# Designing a nanobody against HypA

The target is the bacterial hydrogenase maturation factor HypA: MHELSLAQEIAHLVLNVAAQKGAKSVLRIELEIGELSFLSLEQVKFWLKACLEGTIASKAEVILLTVKPVVRCDSCGYEGDIQVEETEVLHFILPVLLCPGCGSDRVEVVQGRDCILRRIEVEV

The starting nanobody (VHH) is: QVQLQESGGGLVQAGGSLRLSCAASGSIFSIGMLTWYRQAPGKQREWVATMTRGGKLYYASSVEGRFTLSRDNAKNTVYLQMNSLKPEDTAVYYCNLGLDIDNYWGQGTQVTVSS

Predicted starting complex, target first:
């Protein structure tokens, strides 16, 4: 499960950063979740809380922010938003990214593919 | 340093049972979150089951009702009882122990279910 594996990585990072800061507790955890990651926000939050159970971050407020994809077109130089819709065919997602300016498939995802730990708030 | 050792894998006919063990060196096992994963050849690693620090049990839908987690804190061991095995359960099974800032993996144990 992608969400559990990700939650374990995030929990490790949160606790490592908190320990480096000498924190007594973690008060808030903010994540940015790219739409192109196709992660379930509810499952990420659920597993992150489960991973943090019994730690100094067990009572932290978990905030999830969705990040829209941004692409750069190698053909026409477009850089900007793109609309992405999931397909439900055969229980998998195969997004095709086309430049909204010229229709080229030579686009690079600049933003909106990853899950990123944005910040934590701690009590020292 | 914590080391994990899986055991109990092997060859079994469909419908059969196996019990996997994940044994940890040291006494910090009981304060961790233990997860079983499996990986079939050419496929991504798949979540199987999790025991949280609080002792709550979670199972993937593909194994729920057939697989059961338990633990023996005196032996620093978590068990995965696998019943009604199917050929689709064929994989290398790994245990993972998550502690505060540490994350430990075993080497894996092969489970092969023949039809």
């Amino acid at each position: 499960m992608h969400e559990l594996s990700l939650a374990q990585e995030i929990a490790h990072l949160v606790l490592n950063v908190a320990a480096q800061k000498g924190a007594k507790s973690v008060l808030r955890i903010e994540l940015e979740i790219g739409e192109l990651s196709f992660l379930s926000l509810e499952q990420v939050k659920f597993w992150l809380k489960a991973c943090l159970e019994g730690t100094i971050a067990s009572k932290a407020e978990v905030i999830l922010l969705t990040v829209k994809p941004v692409v750069r077109c190698d053909s026409c130089g477009y850089e900007g938003d793109i609309q992405v819709e999931e397909t439900e065919v055969l229980h998998f997602i195969l997004p095709v990214l086309l430049c909204p300016g010229c229709g080229s498939d030579r686009v690079e995802v600049v933003q909106g593919r990853d899950c990123i730990l944005r910040r934590i708030e701690v009590e020292v | 340093q914590v080391q994990l050792q899986e055991s109990g894998g092997g060859l079994v006919q469909a419908g059969g049972s196996l019990r996997l063990s994940c044994a940890a060196s040291g006494s910090i096992f009981s304060i961790g979150m233990l997860t079983w994963y499996r990986q079939a050849p050419g496929k991504q690693r798949e979540w199987v089951a999790t025991m949280t620090r609080g002792g709550k049990l979670y199972y993937a839908s593909s194994v729920e009702g057939r697989f059961t987690l338990s633990r023996d804190n005196a032996k620093n061991t978590v068990y995965l009882q696998m019943n009604s095995l199917k050929p689709e359960d064929t994989a290398v099974y790994y245990c993972n122990l998550g502690l505060d800032i540490d994350n430990y993996w075993g080497q894996g144990t092969q489970v092969t279910v023949s039809s």

The site lies mainly on two helical stretches of HypA. One carries Leu4, Gln8, His12 and Leu15, and the other carries Phe46, Trp47 and Cys51, with Glu53 in the loop beyond. The nanobody's CDR3 lies against the first stretch, while CDR1 and CDR2 face the second, with support from the framework. Residues are numbered sequentially along each chain, not by an antibody scheme.

All structures and effects on binding here are computed, not measured. Each design is made from, and compared with, the parent sequence, meaning the best one so far.

## Around the target's Cys51 and aromatic pair

What does R53N, in CDR2, do to the starting nanobody?

Result: Predicted affinity is lower. The binder's Arg53 hydrogen-bonds to the backbone of the target's Cys51. Asparagine is polar too, but much shorter and uncharged. The mutant cannot be placed reliably on HypA, so the fate of that bond is unknown.

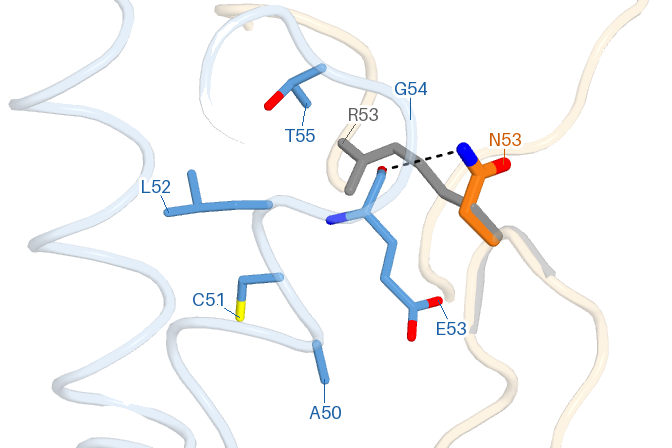
R53N near the target's Cys51 and Glu53, with the old side chain in gray, the new one in orange and target residues in blue. The close-ups each come from a single predicted structure, whose polar contacts are dashed; the text goes by what most predictions agree on, which may be fewer bonds.

How does M33W, in CDR1, fare?

Result: The calculation disfavors it. The binder's Met33 rests against the target's Cys51, whereas the tryptophan version yields no dependable complex. A rigid double ring may fit poorly where a slender, flexible chain sits.

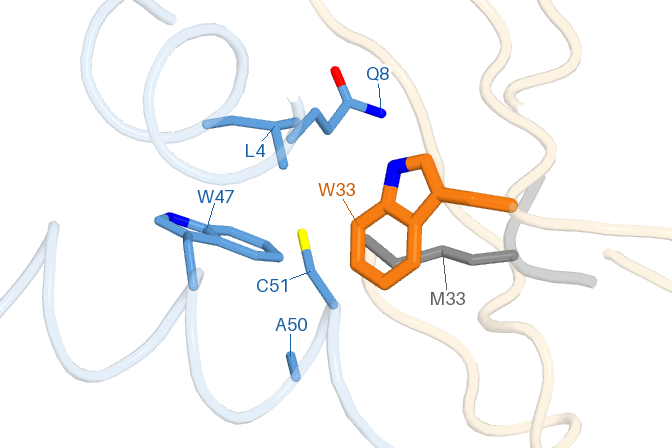
M33W with the target's Gln8, Trp47 and Cys51.

What happens with Y58F, which removes a hydroxyl from CDR2?

Result: Predicted affinity drops. The binder's Tyr58 lies against the target's Phe46 and Trp47. Phenylalanine keeps the ring, yet its binding arrangement is uncertain, and the contacts do not explain why.

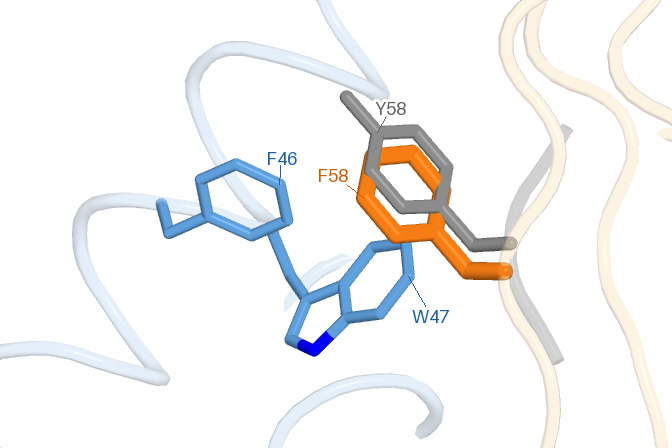
Y58F beside the target's Phe46 and Trp47.

## CDR3 and CDR2 at opposite edges of the site

What is the effect of D100W, in CDR3?

Result: This design is disfavored. The binder's Asp100 only grazes the target's His12, Leu15 and Thr55. Tryptophan offers more nonpolar surface, but no reliable pose emerges, perhaps because the loop cannot accommodate its bulk.

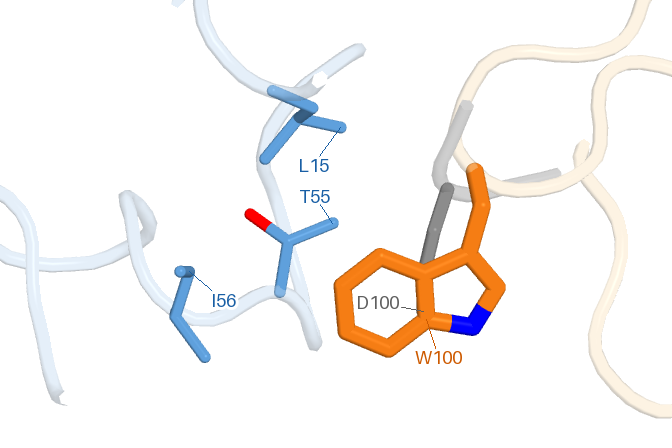
D100W near the target's Leu15, Thr55 and Ile56.

How does R53P compare with the parent sequence?

Result: It has lower predicted affinity. Proline lacks the arginine side chain that bonds to the backbone of the target's Cys51, and it also restricts the loop and removes a backbone NH. Any of these could matter, but the modelled complex is too uncertain to say which.

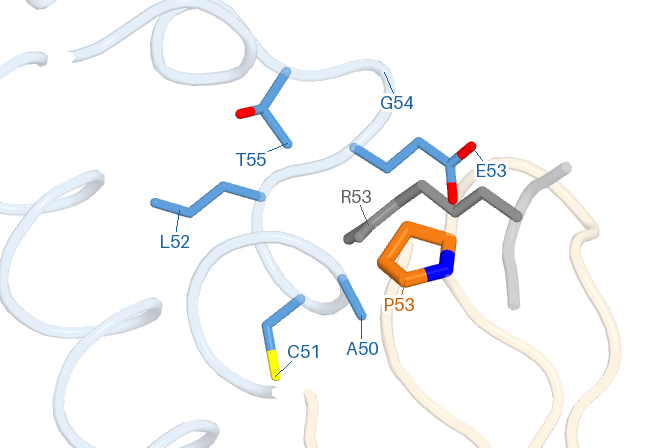
R53P near the target's Cys51, Leu52 and Glu53.

What follows from I101L, a swap between isomers in CDR3?

Result: Predicted affinity is higher, and I101L enters the parent sequence. Like isoleucine, the binder's Leu101 makes a backbone hydrogen bond to the target's His12 and touches Leu15, but it also reaches Asn16. Next door, the binder's Asp100 settles against Leu15. Leucine branches farther from the backbone, which may let it lie better along this helix.

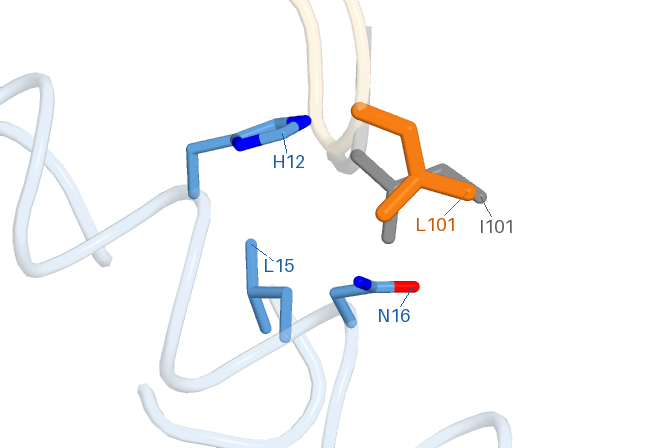
I101L with the target's His12, Leu15 and Asn16.

## The middle of the interface

What does T50I do in CDR2?

Result: Predicted affinity is about the same, so threonine stays. Isoleucine keeps the contact with the target's Trp47 and adds Leu4, while the binder's Arg53 meets the target's Glu53. However, the binder's Asn96 loses its hydrogen bond to the target's Gln8. The gains and the loss may cancel.

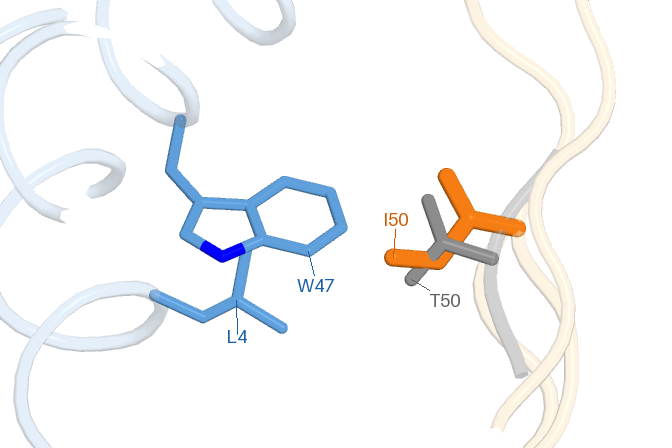
T50I beside the target's Leu4 and Trp47.

How does the calculation judge G98F, in CDR3?

Result: It is favored, and G98F is carried forward. Glycine has no lasting contact with HypA, whereas the binder's Phe98 lies against the target's Gln8, Ala11, His12 and Cys51. The ring seems to fill an empty space between the helices.

The rest of the interface shifts too. The binder's Arg53 and Gly54 gain hydrogen bonds to the target's Glu53 as Thr52 loses its own. The binder's Trp47 and Asp100 part from the target's Leu4 and Leu15, respectively.

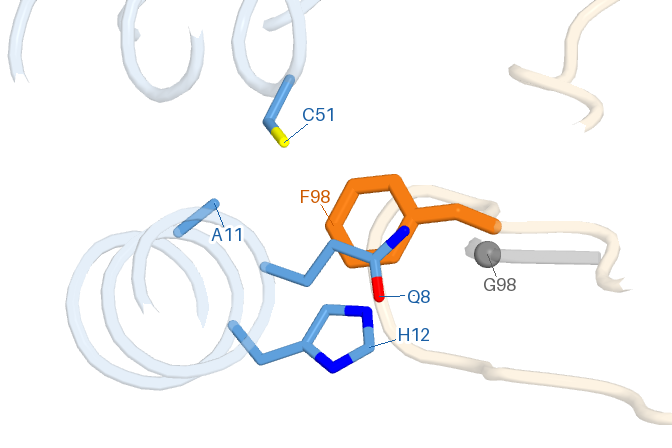
G98F among the target's Gln8, Ala11, His12 and Cys51.

What about Y58V, which trades a CDR2 ring for a small branched side chain?

Result: Predicted affinity rises, and Val58 joins the parent sequence. Valine touches the target's Phe46 and Trp47, as tyrosine does. The binder's Lys56 now reaches Phe46, Leu101 reaches Ala11, and the backbone of Arg53 bonds to the target's Glu53. In exchange, the binder's Met33 leaves Cys51, and Phe98 and Leu99 lose their contacts with His12. Since phenylalanine is disfavored at 58, compactness may be what helps CDR2 settle.

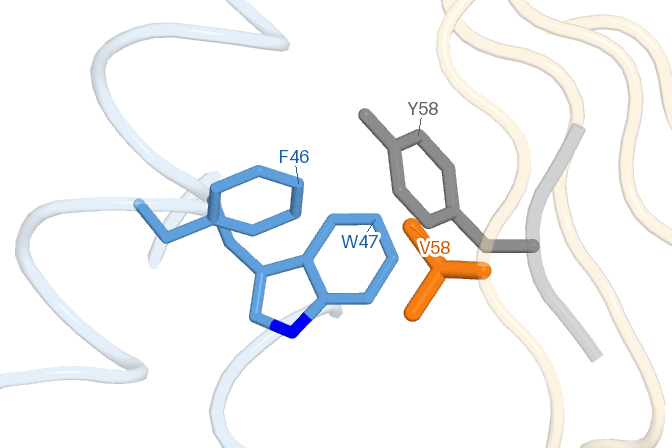
Y58V beside the target's Phe46 and Trp47.

## CDR1 and the CDR2 turn

Does M33L change the prediction?

Result: Yes, predicted affinity is lower. In this parent sequence the binder's Met33 touches the target's Trp47, while leucine touches Ala50 and Cys51 instead. With tryptophan also disfavored, the position appears to suit a flexible, unbranched side chain.

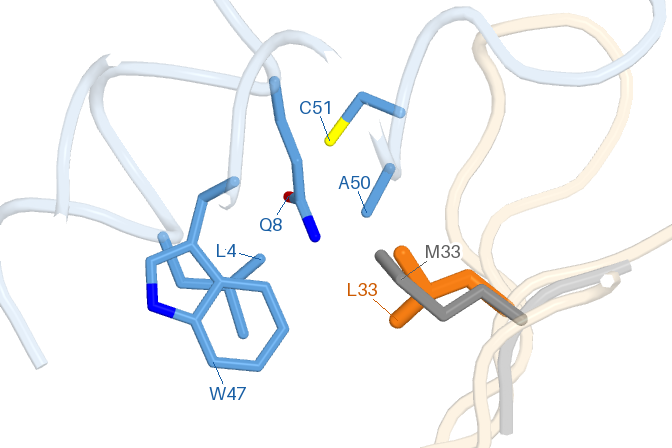
M33L with the target's Trp47, Ala50 and Cys51.

Where does R53Y leave the design?

Result: The calculation disfavors it. Tyrosine preserves both the backbone hydrogen bond and the packing with the target's Glu53, and the binder's Met33 gains a contact with Ala50. These contacts do not account for the decline.

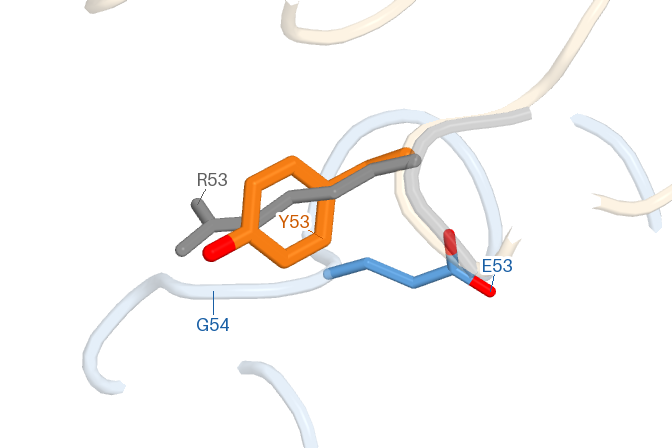
R53Y near the target's Glu53 and Gly54.

What does I28V, in CDR1, contribute?

Result: Predicted affinity is essentially unchanged, and the parent sequence keeps Ile28. Neither side chain makes sustained contact with HypA, so trimming a methyl group probably leaves the interface undisturbed.

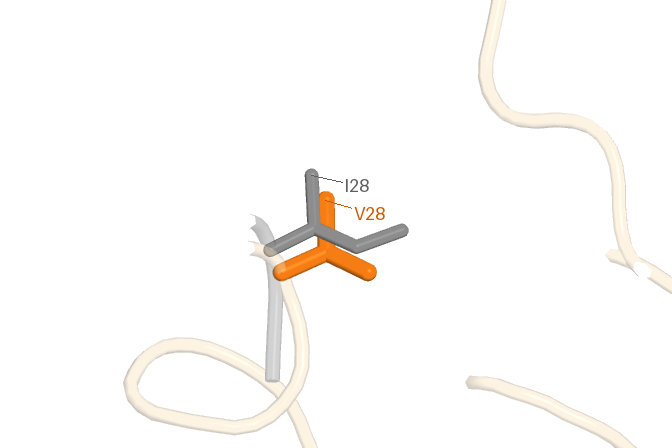
I28V, with no target residue close enough to be drawn.

How do T52S and R53Q fare together in CDR2?

Result: Predicted affinity is much lower. The binder's Thr52 brushes the target's Phe46, Ala50 and Glu53, and serine brushes only the latter two. Gln53 keeps arginine's contacts with the target's Glu53, while the binder's Leu101 loses Ala11. These small shifts do not readily explain so large a drop, and neither mutation can be singled out.

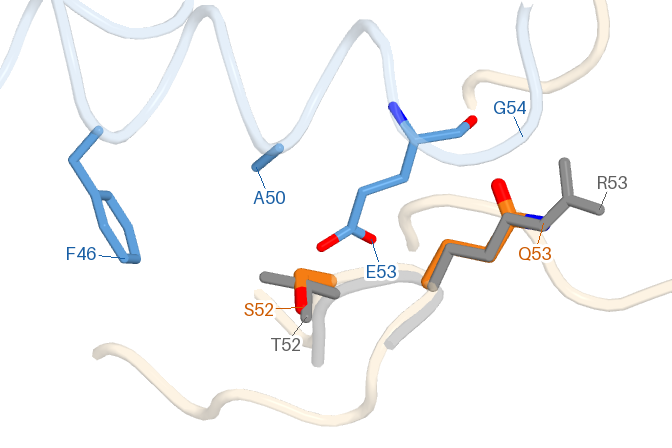
T52S and R53Q near the target's Phe46, Ala50 and Glu53.

## CDR3 between the helices, and its CDR2 partners

What happens when R53K is paired with F98Q?

Result: The pair is strongly disfavored. The binder's Lys53 retains the contacts with the target's Glu53 and adds a hydrogen bond to the Cys51 backbone. Gln98 hydrogen-bonds to the target's Gln8 but gives up the ring's packing against Gln8 and Cys51. The binder's Met33 and Leu101 also lose Trp47 and Ala11, respectively. New hydrogen bonds may be poor compensation for lost packing, though the two mutations are not separated here.

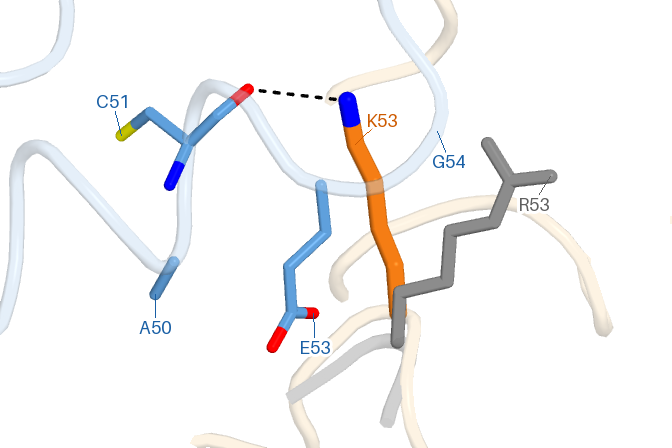
R53K near the target's Ala50, Cys51 and Glu53.

What is the combined effect of V58F and L101I?

Result: Predicted affinity falls sharply. The binder's Phe58 still touches the target's Phe46 and Trp47, but Lys56 loses Phe46 and Arg53 loses its backbone bond to the target's Glu53. Ile101 keeps His12 and Leu15 and gains a backbone bond to His12, while the contact with Ala11 passes to the binder's Phe98. The outcome agrees with the earlier single mutations at both positions, without showing each one's share.

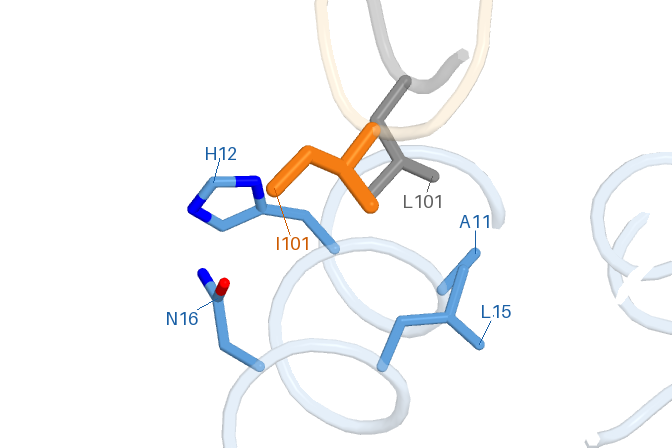
L101I with the target's Ala11, His12, Leu15 and Asn16.

And F98L together with L101I?

Result: This design has far lower predicted affinity. The binder's Leu98 keeps the target's Cys51 but not Gln8, and Ile101 keeps Leu15 but not Ala11 or His12. The binder's Met33 does gain Ala50. Both mutations preserve nonpolar character, so size and shape probably matter as well.

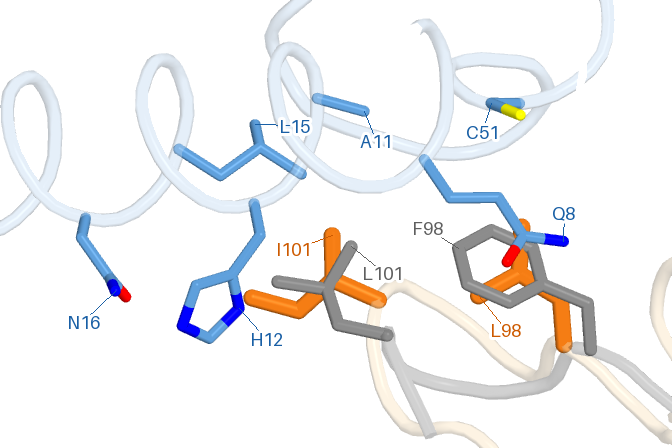
F98L and L101I with the target's Gln8, Ala11, His12, Leu15 and Cys51.

What does F98K do on its own?

Result: It is heavily disfavored by the calculation. The phenyl ring that touches the target's Gln8 and Cys51 is gone, and no trustworthy complex is found. Lysine would put a charge in a spot that seems to prefer a broad nonpolar face.

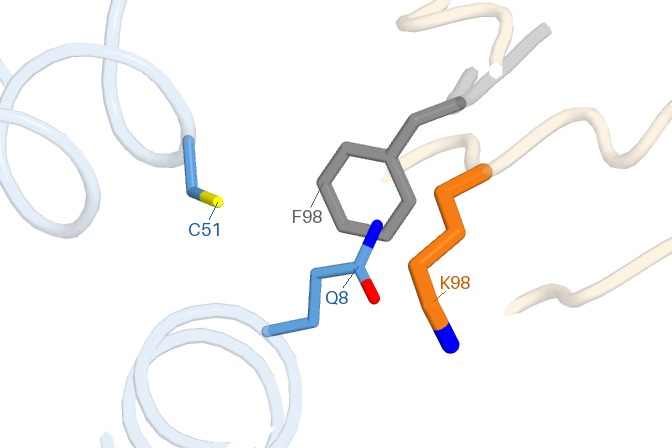
F98K near the target's Gln8 and Cys51.

How does F98P compare?

Result: Predicted affinity is again much lower, and the position of the nanobody is uncertain. Proline is probably too short to span the target's Gln8 and Cys51 as phenylalanine does, and it may also distort CDR3.

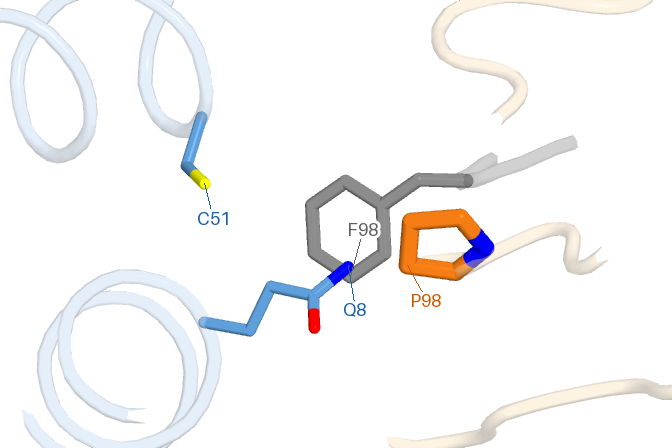
F98P near the target's Gln8 and Cys51.

What comes of combining R53A in CDR2 with D100G in CDR3?

Result: The calculation favors the pair, and both mutations are kept. The binder's Ala53 gives up packing against the target's Glu53 but retains the backbone hydrogen bond, which needs no long side chain. Gly100 lightly touches the target's His12 and Leu15, where Asp100 has no stable contact. The binder's Met33 gains Gln8, Ala50 and Cys51, while Leu101 loses Ala11 and His12. Smaller residues may let the loops reseat, but the gain cannot be assigned to either mutation.

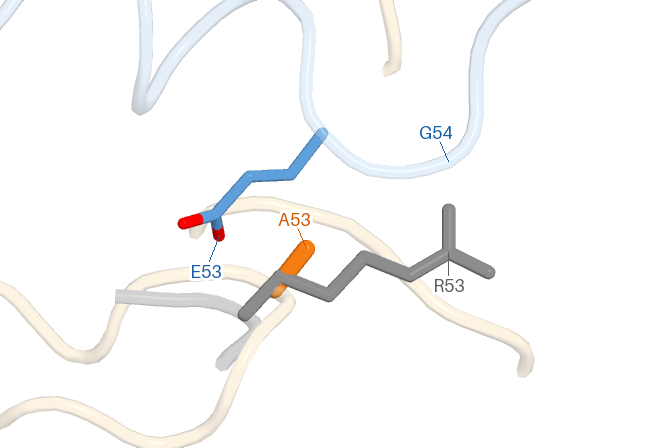
R53A near the target's Glu53 and Gly54.

## The complete interface

The best design overall carries R53A, Y58V, G98F, D100G and I101L. Its predicted affinity is far higher than that of the starting nanobody, and its interface is modelled with confidence.

Its sequence is: QVQLQESGGGLVQAGGSLRLSCAASGSIFSIGMLTWYRQAPGKQREWVATMTAGGKLVYASSVEGRFTLSRDNAKNTVYLQMNSLKPEDTAVYYCNLFLGLDNYWGQGTQVTVSS

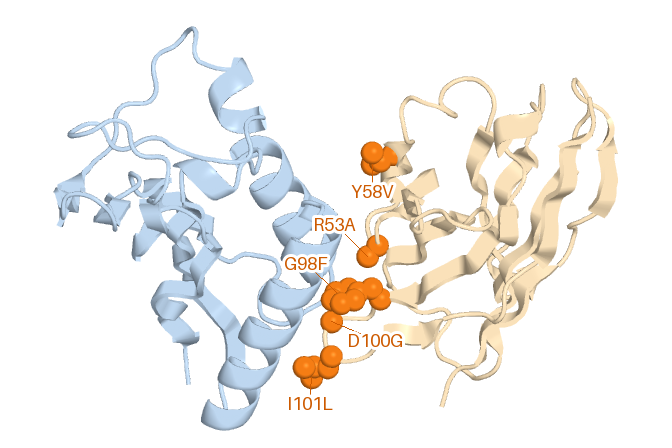
The whole final complex, with HypA in pale blue, the nanobody in pale orange and the side chains that differ from the start as orange spheres.

## What HypA wants from a binder

The predictions favor nonpolar side chains of the appropriate shape along the helices. At the center, the binder's Phe98 covers the target's Gln8, Ala11 and Cys51, and the flexible Met33 touches Gln8, Trp47, Ala50 and Cys51. At one edge, leucine is preferred to isoleucine at binder position 101, against the target's Leu15 and Asn16. At the other, a compact valine at 58 suits the target's Phe46 and Trp47. The binder's Lys56 also touches Phe46, and its Thr50 and framework Trp47 both meet the target's Trp47.

The target's Glu53 is held by hydrogen bonds from the binder's Thr52 and the backbones of Ala53 and Gly54. Alanine at 53 and glycine at 100 are favored as a pair, although neither is tested alone.

The calculation argues against lysine or proline at 98, and against the combinations that put glutamine or leucine there. It also disfavors tryptophan or leucine at 33, an aromatic ring at 58, tryptophan at 100, and asparagine, proline or tyrosine at 53. Adding contacts does not by itself raise predicted affinity, so judge each mutation by how the whole interface responds.